A binder to this site on an OmpA family protein had to fit a helix face, an adjoining strand and nearby loops, a surface that mixes small residues with long polar and charged side chains. Covering such groups strips away their water, and the interface has to repay that cost.

The target sequence was: IGYNWSGVKQDVQQSGASSLGIDVVEMPDGSLKVNIPSNVSFDTDKSQLKPALLPVLDSVARALDQHPELRTKVVGHTDSTGSAAHNQQLSVNRARAVTSYLGKQGVAQGRMTVEGRGANDPVGDNATAEGRAANRRVEVYLYAVKQ

The starting antibody Fv was: VH: QVQLPESGPRLVKPSETLSLTCSVSGESSVTSDGDWTWIRQHPGKGLEWIGNIDKFEIPVYSPSLKTRLTISIDTSKNQFYLRLNSATAADTAVYYCARLKIKLRRQIFYNHGMDVWGQGTTVTVSS VL: DIVMTQSPLSLPVTPGEPASISCRSSQSLQFYKDKNSLDWYLQKPGQSPQLLIYLASDRASGVPDRFSGSGSGTYFTLKISRVEAEDVGVYYCMQMNKYPRTFGQGTKVEIK

Predicted starting complex, target first:
């Protein structure tokens, strides 16, 4: 039997995720993915978090605090514009901004992993403005570990 | 080599705001991975962590000072700041800024200690 | 808050002999696998603190081999294999595992 995400998913959705276009999806591997578009997270080419995102991240931190068995993996993504080296660095920095905030809200560093994938995992067509916008994102995965 | 000189008024009247600047110079920048930290030391006493801020402008404050404390960062000036409102004689101390070095290893960030410290500045709060 | 308790608080030493300082935390400092978020600092007379050891056992750049750190969980030790005159000052342990970050009370090392 898989992990019961219903309470965590509801809390994240009620923190403002729906109004910001932040999807909360149970994945086939049993994890919960919070898909955060960069336009609600960061200004262009910046890694500072926008204030409107913070309540959503607070709900993620609360879930991790209330459920000691949970861990998080935060994965940053860019679109295909710019150099591969720049995109890699930006994607790591944006994922790091999220884990830095979660850490300051009390999530232990050993419970969080950071990954940047640059432009290597597109979900939309990089030839279109809408596709590039979909590719510019941070994915927050929650998953349970055996205790 | 990285240097962290502290600056600001050395005498503060009670109820006024204690304000300090830490300038980051040399081969480092406040935009690097790290926690830009304020530490203080009361006369004849040990070290007290006050708070820190990172390149993402996310501050963390000591709970005992949180209601009076602001730490901020200006990446264009390569500086970070301490502002402590409503100063009292109990705030008399040597104030240090320091860099906490943080490194990414196998997707996890590790604290590598406060490897660079300023020289310290004495602030006296008195009438 | 994690309380850090150092022992001894005063340590008179003879140059050339070993010295040892202990640090106990009120909670485990293990944050990931065998890693513990515990630092050691030395504040020489009239100077800013300087980092000696981080992650419980890793020597900072430029710190002599005579300094070593060990321990895990709630109990940690700093050892000086052969004390030198320039080693005098106040030694602090500091935990970095949880906010607020906290120091021990300090151990004053001085020549007998």
């Amino acid at each position: 039997i898989g992990y019961n995400w219903s309470g965590v998913k509801q809390d994240v959705q009620q923190s403002g995720a729906s109004s910001l276009g932040i999807d909360v999806v149970e994945m086939p591997d049993g994890s919960l993915k919070v898909n955060i578009p960069s336009n609600v997270s960061f200004d262009t080419d910046k890694s500072q978090l926008k204030p409107a995102l913070l309540p959503v991240l607070d709900s993620v931190a609360r879930a991790l605090d209330q459920h000691p068995e949970l861990r998080t993996k935060v994965v940053g993504h860019t679109d295909s514009t710019g150099s591969a080296a720049h995109n890699q660095q930006l994607s790591v920095n944006r994922a790091r901004a999220v884990t830095s905030y979660l850490g300051k809200q009390g999530v232990a560093q050993g419970r969080m992993t950071v990954e940047g994938r640059g432009a290597n995992d597109p979900v939309g067509d990089n030839a279109t403005a809408e596709g590039r916008a979909a590719n510019r994102r941070v994915e927050v995965y929650l998953y349970a570990v055996k205790q | 080599q990285v240097q962290l000189p502290e600056s600001g008024p050395r005498l503060v009247k009670p109820s006024e705001t204690l304000s300090l600047t830490c300038s980051v110079s040399g081969e480092s920048s406040v935009t690097s991975d790290g926690d830009w930290t304020w530490i203080r030391q009361h006369p004849g006493k040990g070290l007290e962590w006050i708070g820190n801020i990172d390149k993402f402008e996310i501050p963390v404050y000591s709970p005992s000072l949180k209601t009076r404390l602001t730490i901020s960062i200006d990446t264009s000036k390569n500086q970070f700041y301490l502002r402590l409102n409503s100063a009292t004689a109990a705030d008399t101390a040597v104030y240090y800024c320091a860099r906490l070095k943080i490194k990414l290893r196998r997707q996890i960030f590790y604290n590598h200690g406060m490897d660079v410290w300023g020289q310290g500045t004495t602030v006296t709060v008195s009438s | 808050d994690i309380v850090m308790t150092q022992s001894p608080l005063s340590l008179p030493v003879t140059p050339g002999e070993p010295a040892s300082i202990s640090c106990r935390s009120s909670q485990s400092l293990q944050f990931y696998k065998d890693k513990n978020s515990l630092d050691w600092y030395l504040q020489k007379p009239g100077q800013s603190p300087q980092l000696l050891i981080y992650l419980a056992s890793d020597r900072a750049s430029g710190v002599p081999d005579r300094f070593s750190g060990s321990g895990s969980g709630t109990y940690f030790t700093l050892k000086i294999s052969r004390v030198e005159a320039e080693d005098v000052g106040v030694y602090y342990c500091m935990q970095m595992n949880k906010y607020p970050r906290t120091f021990g009370q300090g151990t004053k090392v001085e020549i007998k």

All structures and binding effects described here came from computation, not from measurement. Numbering runs sequentially along each chain rather than by an antibody scheme. Binder residues are labelled VH or VL, and unlabelled residues belong to the target.

At the start, CDR-H2 lay against the helix from Asn93 to Lys104, while CDR-H3 met the strand at Thr113 and Val114. Each design was built on and compared with the best so far, called the reference.

The first design put glutamine in place of both VH Phe56 and VL Tyr99. The phenylalanine had rested against Ser47, Asn93, Arg96, Ala97 and Ser100, while the tyrosine, in CDR-L3, only grazed Gly103 and Lys104. The variant was predicted to be strongly affinity-lowering. It could not be placed reliably on the target, so its contacts were unknown. Losing the well-packed phenyl ring was a plausible cause, though neither substitution was isolated.

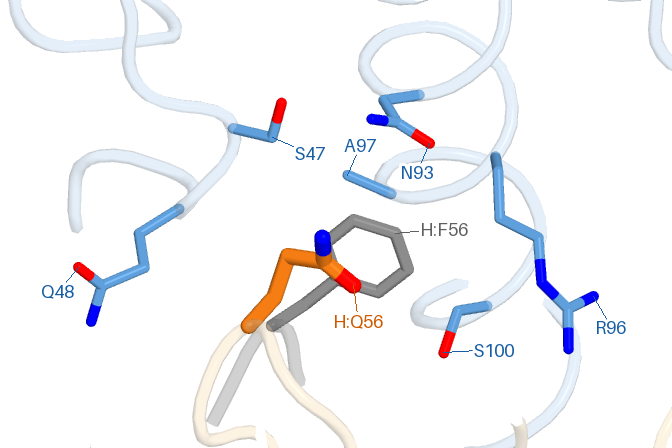
Glutamine (orange) in place of VH Phe56 (gray) is laid onto the earlier pose, with target residues including Asn93, Arg96 and Ala97 in blue. Only one of the repeated predictions is pictured each time, with dashes for its possible hydrogen bonds; the description keeps to bonds found in a majority of the models.

The next design paired glutamine in place of VL Tyr99 with glycine in place of VH Val60, a CDR-H2 residue that had leaned on Lys104. Together they strengthened predicted binding, and this became the reference. The glycine hardly reached Lys104, but the glutamine lay against it. Gln109 gained hydrogen bonds from VH Phe109, VH Asn111 and VL Asn97, while CDR-H3 lost its packing against Thr113. The pair may have let the Fv settle differently around the helix.

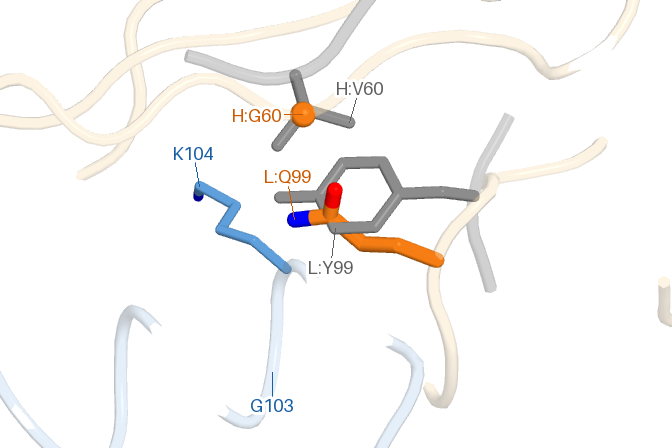
Glycine in place of VH Val60 and glutamine in place of VL Tyr99 are shown with Gly103 and Lys104.

Serine then went in place of VH Asn111, a CDR-H3 residue hydrogen-bonded to Gln109. This weakened computed affinity greatly, and the reference stood. The binder adopted a different pose, with the serine backbone bonded to Asp125. The shorter side chain perhaps could not reach Gln109 to help hold the earlier arrangement.

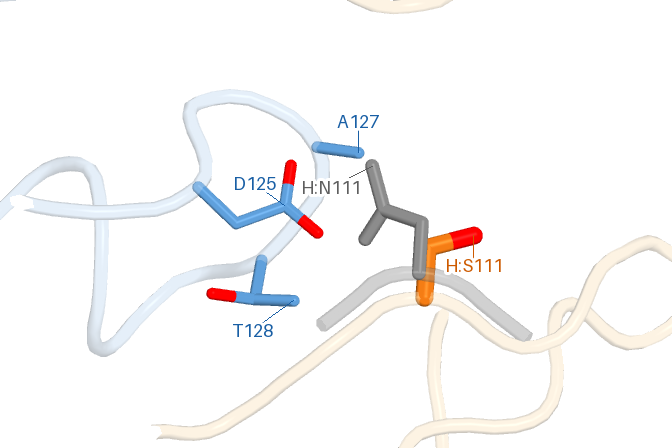
Serine in place of VH Asn111 is shown near Asp125, Ala127 and Thr128, with the old binder laid onto the new pose.

Alanine in place of VH Asn52 came with arginine in place of VH Tyr110. The old residues, in CDR-H2 and CDR-H3, had only brushed Lys104 and Gln109, respectively. Taken together, the substitutions appeared binding-neutral in the model and were not kept. Both new side chains stayed peripheral, which probably explained the tolerance. Elsewhere, VH Gln107 shifted its packing from Val114 to Thr113, and VL Lys98 left Ala108.

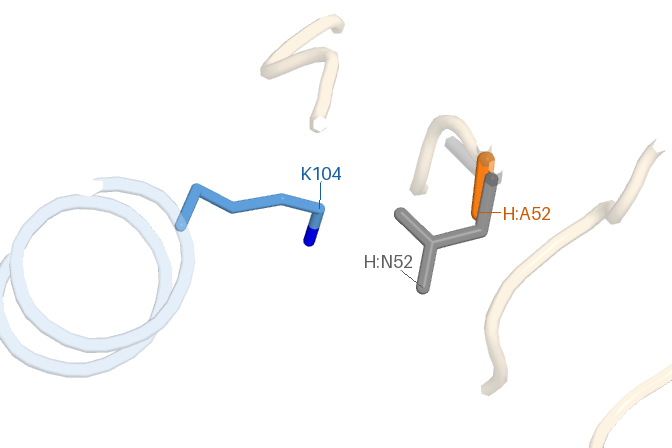
Alanine in place of VH Asn52 is shown beside Lys104.

Tyrosine in place of VH Phe109 was examined next. This CDR-H3 ring had lain against Arg96 and Val114, with its backbone bonded to Gln109. Predicted binding was enhanced, and the design became the reference. Tyrosine kept those contacts and added a hydrogen bond to Arg96. The likely benefit was a hydroxyl suited to polar surroundings, gained without giving up aromatic packing.

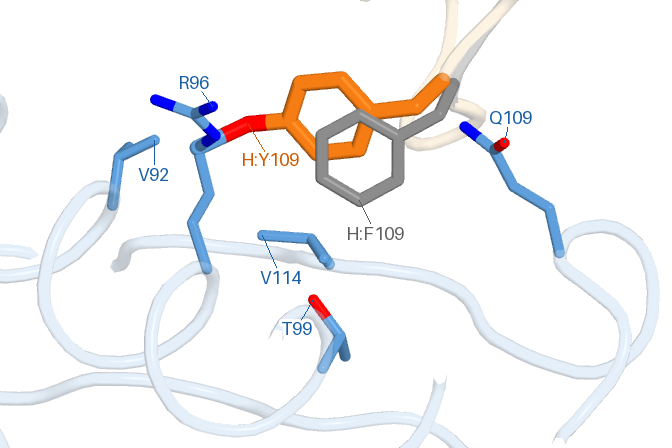
Tyrosine in place of VH Phe109 is shown among Val92, Arg96, Thr99, Gln109 and Val114.

Tyrosine in place of VL Gln99, which had rested on Lys104, restored the starting residue. The variant was predicted to be affinity-enhancing and was carried forward. The ring now covered both Gly103 and Lys104, probably a good fit because glycine leaves a helix surface open to a flat side chain. VH Ile58 gained a backbone hydrogen bond to Lys104 but left Ser100, and VH Asn111 lost its bond to Gln109, which was evidently dispensable here. In hindsight, VH Gly60 was the likelier source of the earlier paired gain.

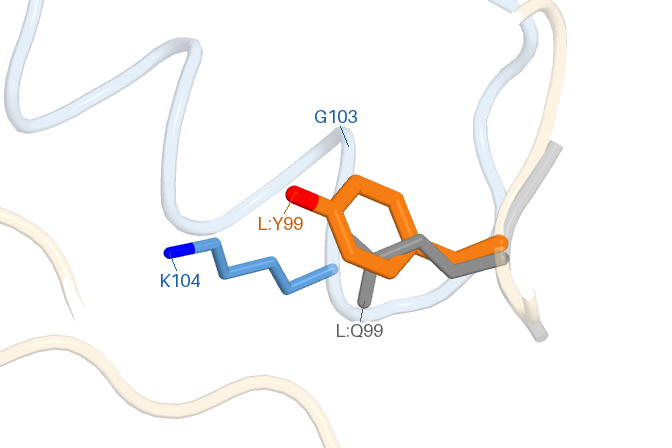
Tyrosine in place of VL Gln99 is shown with Gly103 and Lys104.

Valine went in place of VL Asn97, a CDR-L3 residue joined to Gln109 by a backbone-to-backbone hydrogen bond. This left modelled binding about as it was, and the reference stayed. The bond survived, as might be expected of a contact that uses no side-chain atoms.

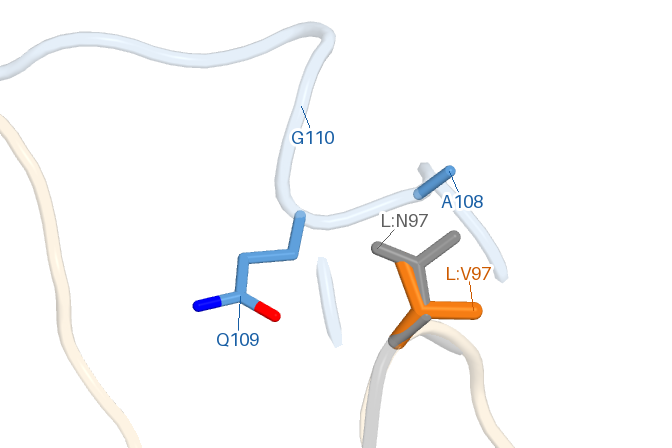
Valine in place of VL Asn97 is shown with Ala108, Gln109 and Gly110.

Valine was also tried in place of VH Ile58, which sat in CDR-H2 against Ala97, Tyr101 and Lys104. Computed affinity hardly moved, so isoleucine was retained. Valine touched Ser100 instead of Ala97 and kept the other contacts, including the backbone bond to Lys104. A slightly smaller aliphatic group apparently served about as well.

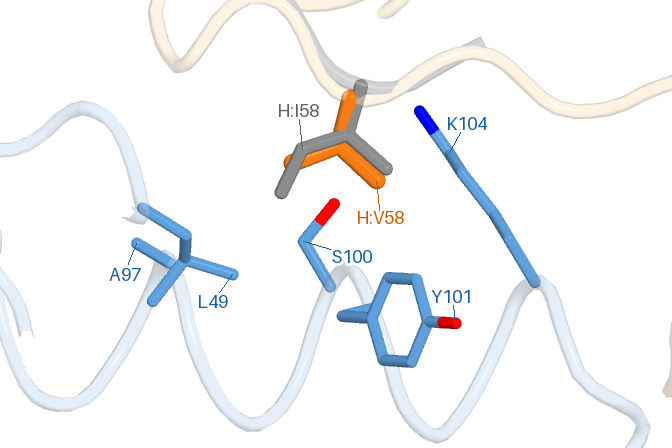
Valine in place of VH Ile58 is shown among Leu49, Ala97, Ser100, Tyr101 and Lys104.

Both positions then changed together, with leucine in place of VH Ile58 on the helix and lysine in place of VL Asn97, the backbone partner of Gln109. As a pair, they appeared to disfavor binding strongly in the prediction and were dropped. Leucine contacted Leu49, Ser100 and Tyr101 and kept the backbone bond to Lys104. The lysine found no lasting contact, and neighbouring VL Lys98 came away from Gly106. A loosened CDR-L3 was a possible cause, but this design alone could not assign blame.

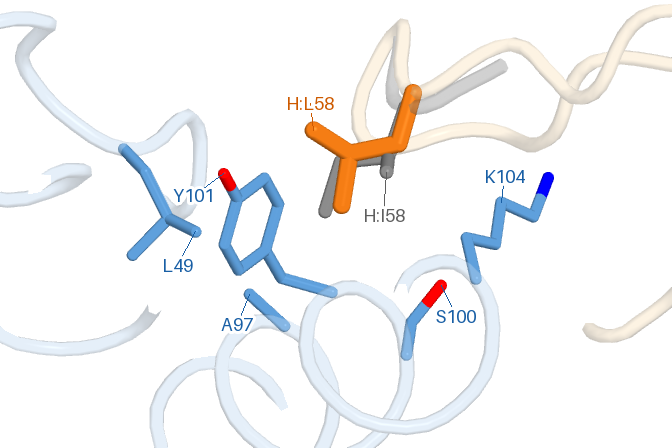
Leucine in place of VH Ile58 is shown with Leu49, Ala97, Ser100, Tyr101 and Lys104.

Tyrosine in place of VH Phe56 was examined alongside isoleucine in place of VH Pro59. The phenylalanine had contacted Ser47, Asn93, Arg96 and Ala97, while the proline skimmed Lys104. Predicted binding was sharply diminished, and neither was kept. Tyrosine preserved the packing and added a hydrogen bond to Asn93, and isoleucine remained marginal. Despite some new packing elsewhere, VH Asp33 lost its salt bridge to Arg96, and VH Lys55 lost its bond to Asn93 while moving away from the like charge of Arg96. Either the added hydroxyl or the loss of proline's rigidity could have disturbed this polar network.

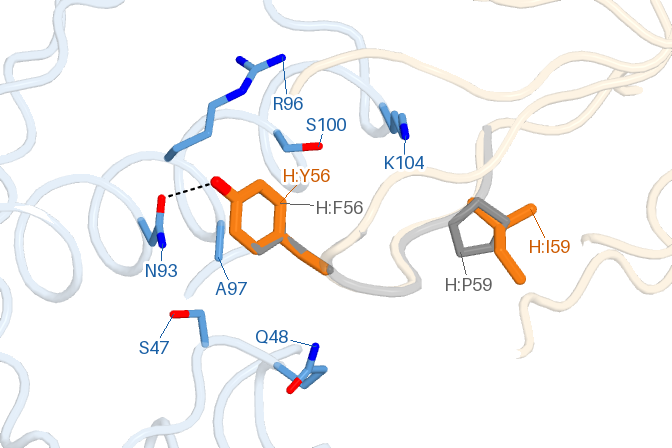
Tyrosine in place of VH Phe56 and isoleucine in place of VH Pro59 are shown with residues including Asn93, Arg96 and Lys104.

Leucine in place of VH Asp33, the CDR-H1 salt-bridge partner of Arg96, came with glutamate in place of VH Gly60, which scarcely met Lys104. The variant was computed to be strongly affinity-lowering and was set aside. No dependable pose emerged. Removing a charge partner or crowding the space left by glycine could each have contributed.

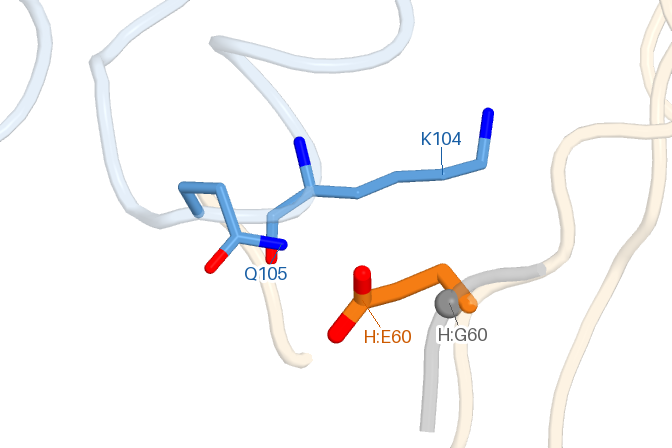
Glutamate in place of VH Gly60 is shown with Lys104 and Gln105.

Leucine went in place of VH Ile108, a CDR-H3 residue in faint contact with Thr113. The substitution left predicted binding essentially unchanged and was not adopted. Both the leucine and VH Gln107 settled against Thr113, and VH Asn111 regained its bond to Gln109, but VH Tyr109 lost its bond to Arg96. The gains and the loss may have cancelled.

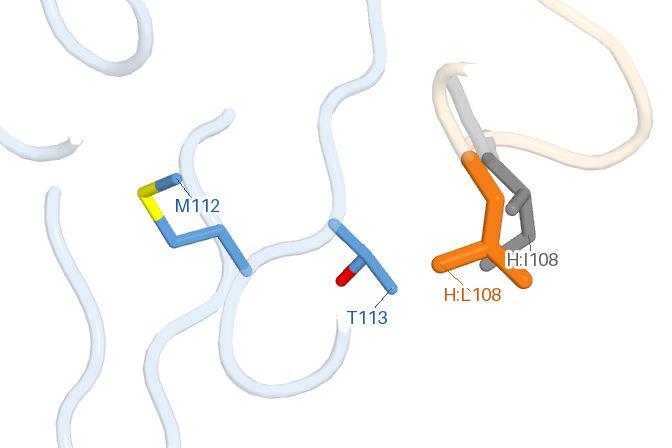
Leucine in place of VH Ile108 is shown with Met112 and Thr113.

Leucine in place of VH Ile58 was then tried alone, again replacing the side chain that met Ala97, Tyr101 and Lys104. Modelled affinity stayed about level, and the reference held. Leucine made the same contacts as in the paired design, while the VH Asp35 salt bridge to Lys104 and the VH Leu104 contact with Val114 disappeared. The contacts did not explain why these losses cost so little. The result did implicate VL Lys97, alone or in combination, in the earlier large drop.

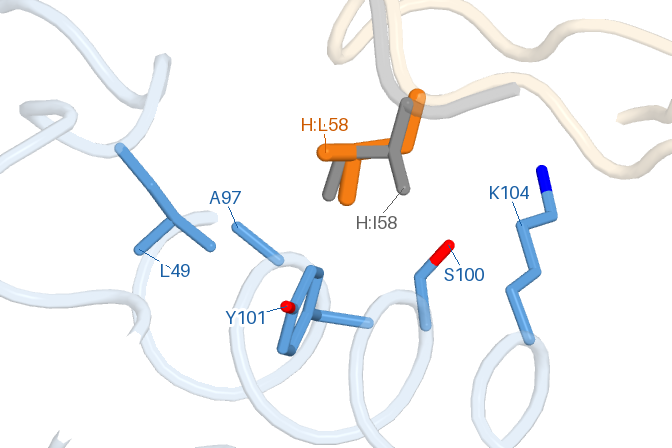
Leucine in place of VH Ile58 is shown amid Leu49, Ala97, Ser100, Tyr101 and Lys104.

Glutamate in place of VH Gln107 accompanied phenylalanine in place of VH Tyr109. The glutamine had paired its backbone with Val114 and lain along Val114 and Glu115, while the tyrosine had hydrogen-bonded to Arg96 and Thr99. Together they appeared binding-neutral in the model, and neither was carried forward. Glutamate kept the strand contacts and formed a salt bridge with Lys73, but sat near the like charge of Glu115. Phenylalanine kept the ring packing without the hydroxyl's bonds, and VH Leu104 left Val114. The new salt bridge may have offset these costs.

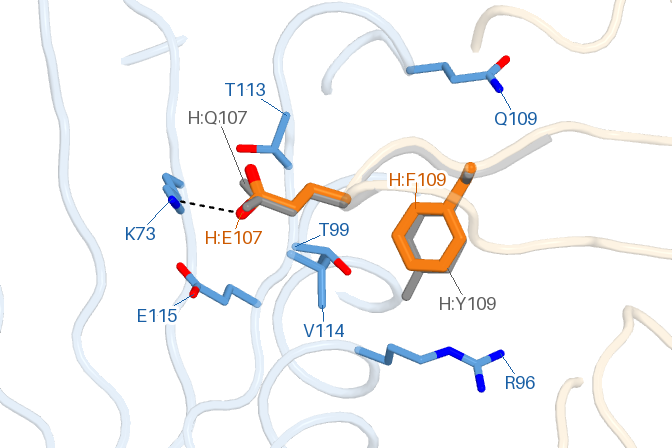
Glutamate in place of VH Gln107 and phenylalanine in place of VH Tyr109 are shown with residues including Lys73, Arg96, Thr99, Val114 and Glu115.

Tryptophan was examined in place of VH Asn52, which lay just within reach of Lys104. Predicted binding was greatly diminished, and the reference remained. The indole pressed against Lys104, and CDR-H3 gained packing at Thr113. However, VH Ile58 slid from Ala97 to Ser100, VH Leu104 left Val114, and VH Tyr109 lost its backbone bond to Gln109. Since alanine had been tolerated here in a paired design, excess bulk was the likely problem.

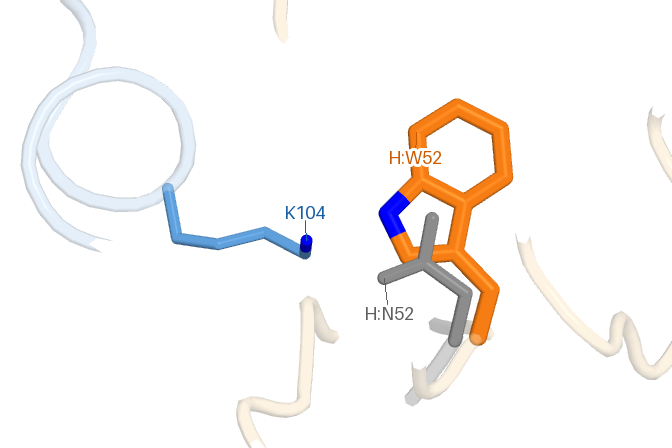
Tryptophan in place of VH Asn52 is shown beside Lys104.

The best design overall was the one that restored VL Tyr99. It differed from the start only by glycine in place of VH Val60 and tyrosine in place of VH Phe109, yet its predicted binding was far better and its interface was confidently modelled.

Its sequence was: VH: QVQLPESGPRLVKPSETLSLTCSVSGESSVTSDGDWTWIRQHPGKGLEWIGNIDKFEIPGYSPSLKTRLTISIDTSKNQFYLRLNSATAADTAVYYCARLKIKLRRQIYYNHGMDVWGQGTTVTVSS VL: DIVMTQSPLSLPVTPGEPASISCRSSQSLQFYKDKNSLDWYLQKPGQSPQLLIYLASDRASGVPDRFSGSGSGTYFTLKISRVEAEDVGVYYCMQMNKYPRTFGQGTKVEIK

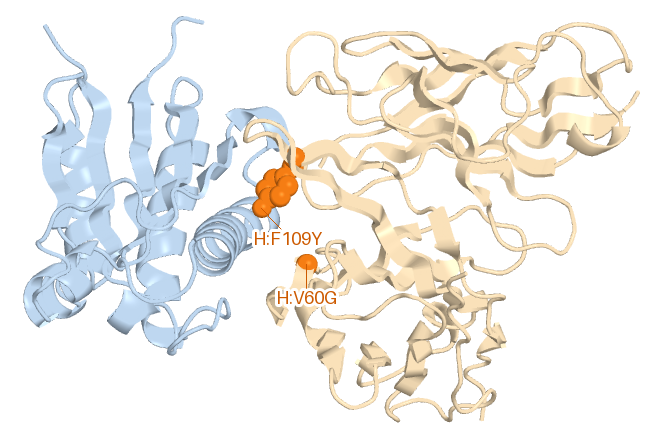
The final complex is shown with the target in pale blue, the binder in pale orange and the side chains that differ from the start as orange spheres.

The predictions favored a binder that surrounded Arg96 and Lys104 with both packing and opposite charge. Aromatic rings supplied much of the packing: phenylalanine at VH 56, tyrosine at VH 109 against Arg96 and Val114, and tyrosine at VL 99 over Gly103 and Lys104. VH Asp33 paired with Arg96, and VH Asp35 and VH Asp54 with Lys104, although none was tested alone. VH 58 accepted isoleucine, valine or leucine, while VH 60 appeared to suit glycine and VH 52 a small residue. Backbone hydrogen bonds from VH 107 to Val114 and from VL 97 to Gln109 held the flanks and allowed some side-chain variation.

The predictions argued against tryptophan at VH 52, serine at VH 111 and probably lysine at VL 97. Paired substitutions also suggested caution in replacing VH Phe56, VH Pro59, VH Asp33 or VH Gly60. An added contact was not enough to improve predicted binding, and had to be weighed against whatever it displaced.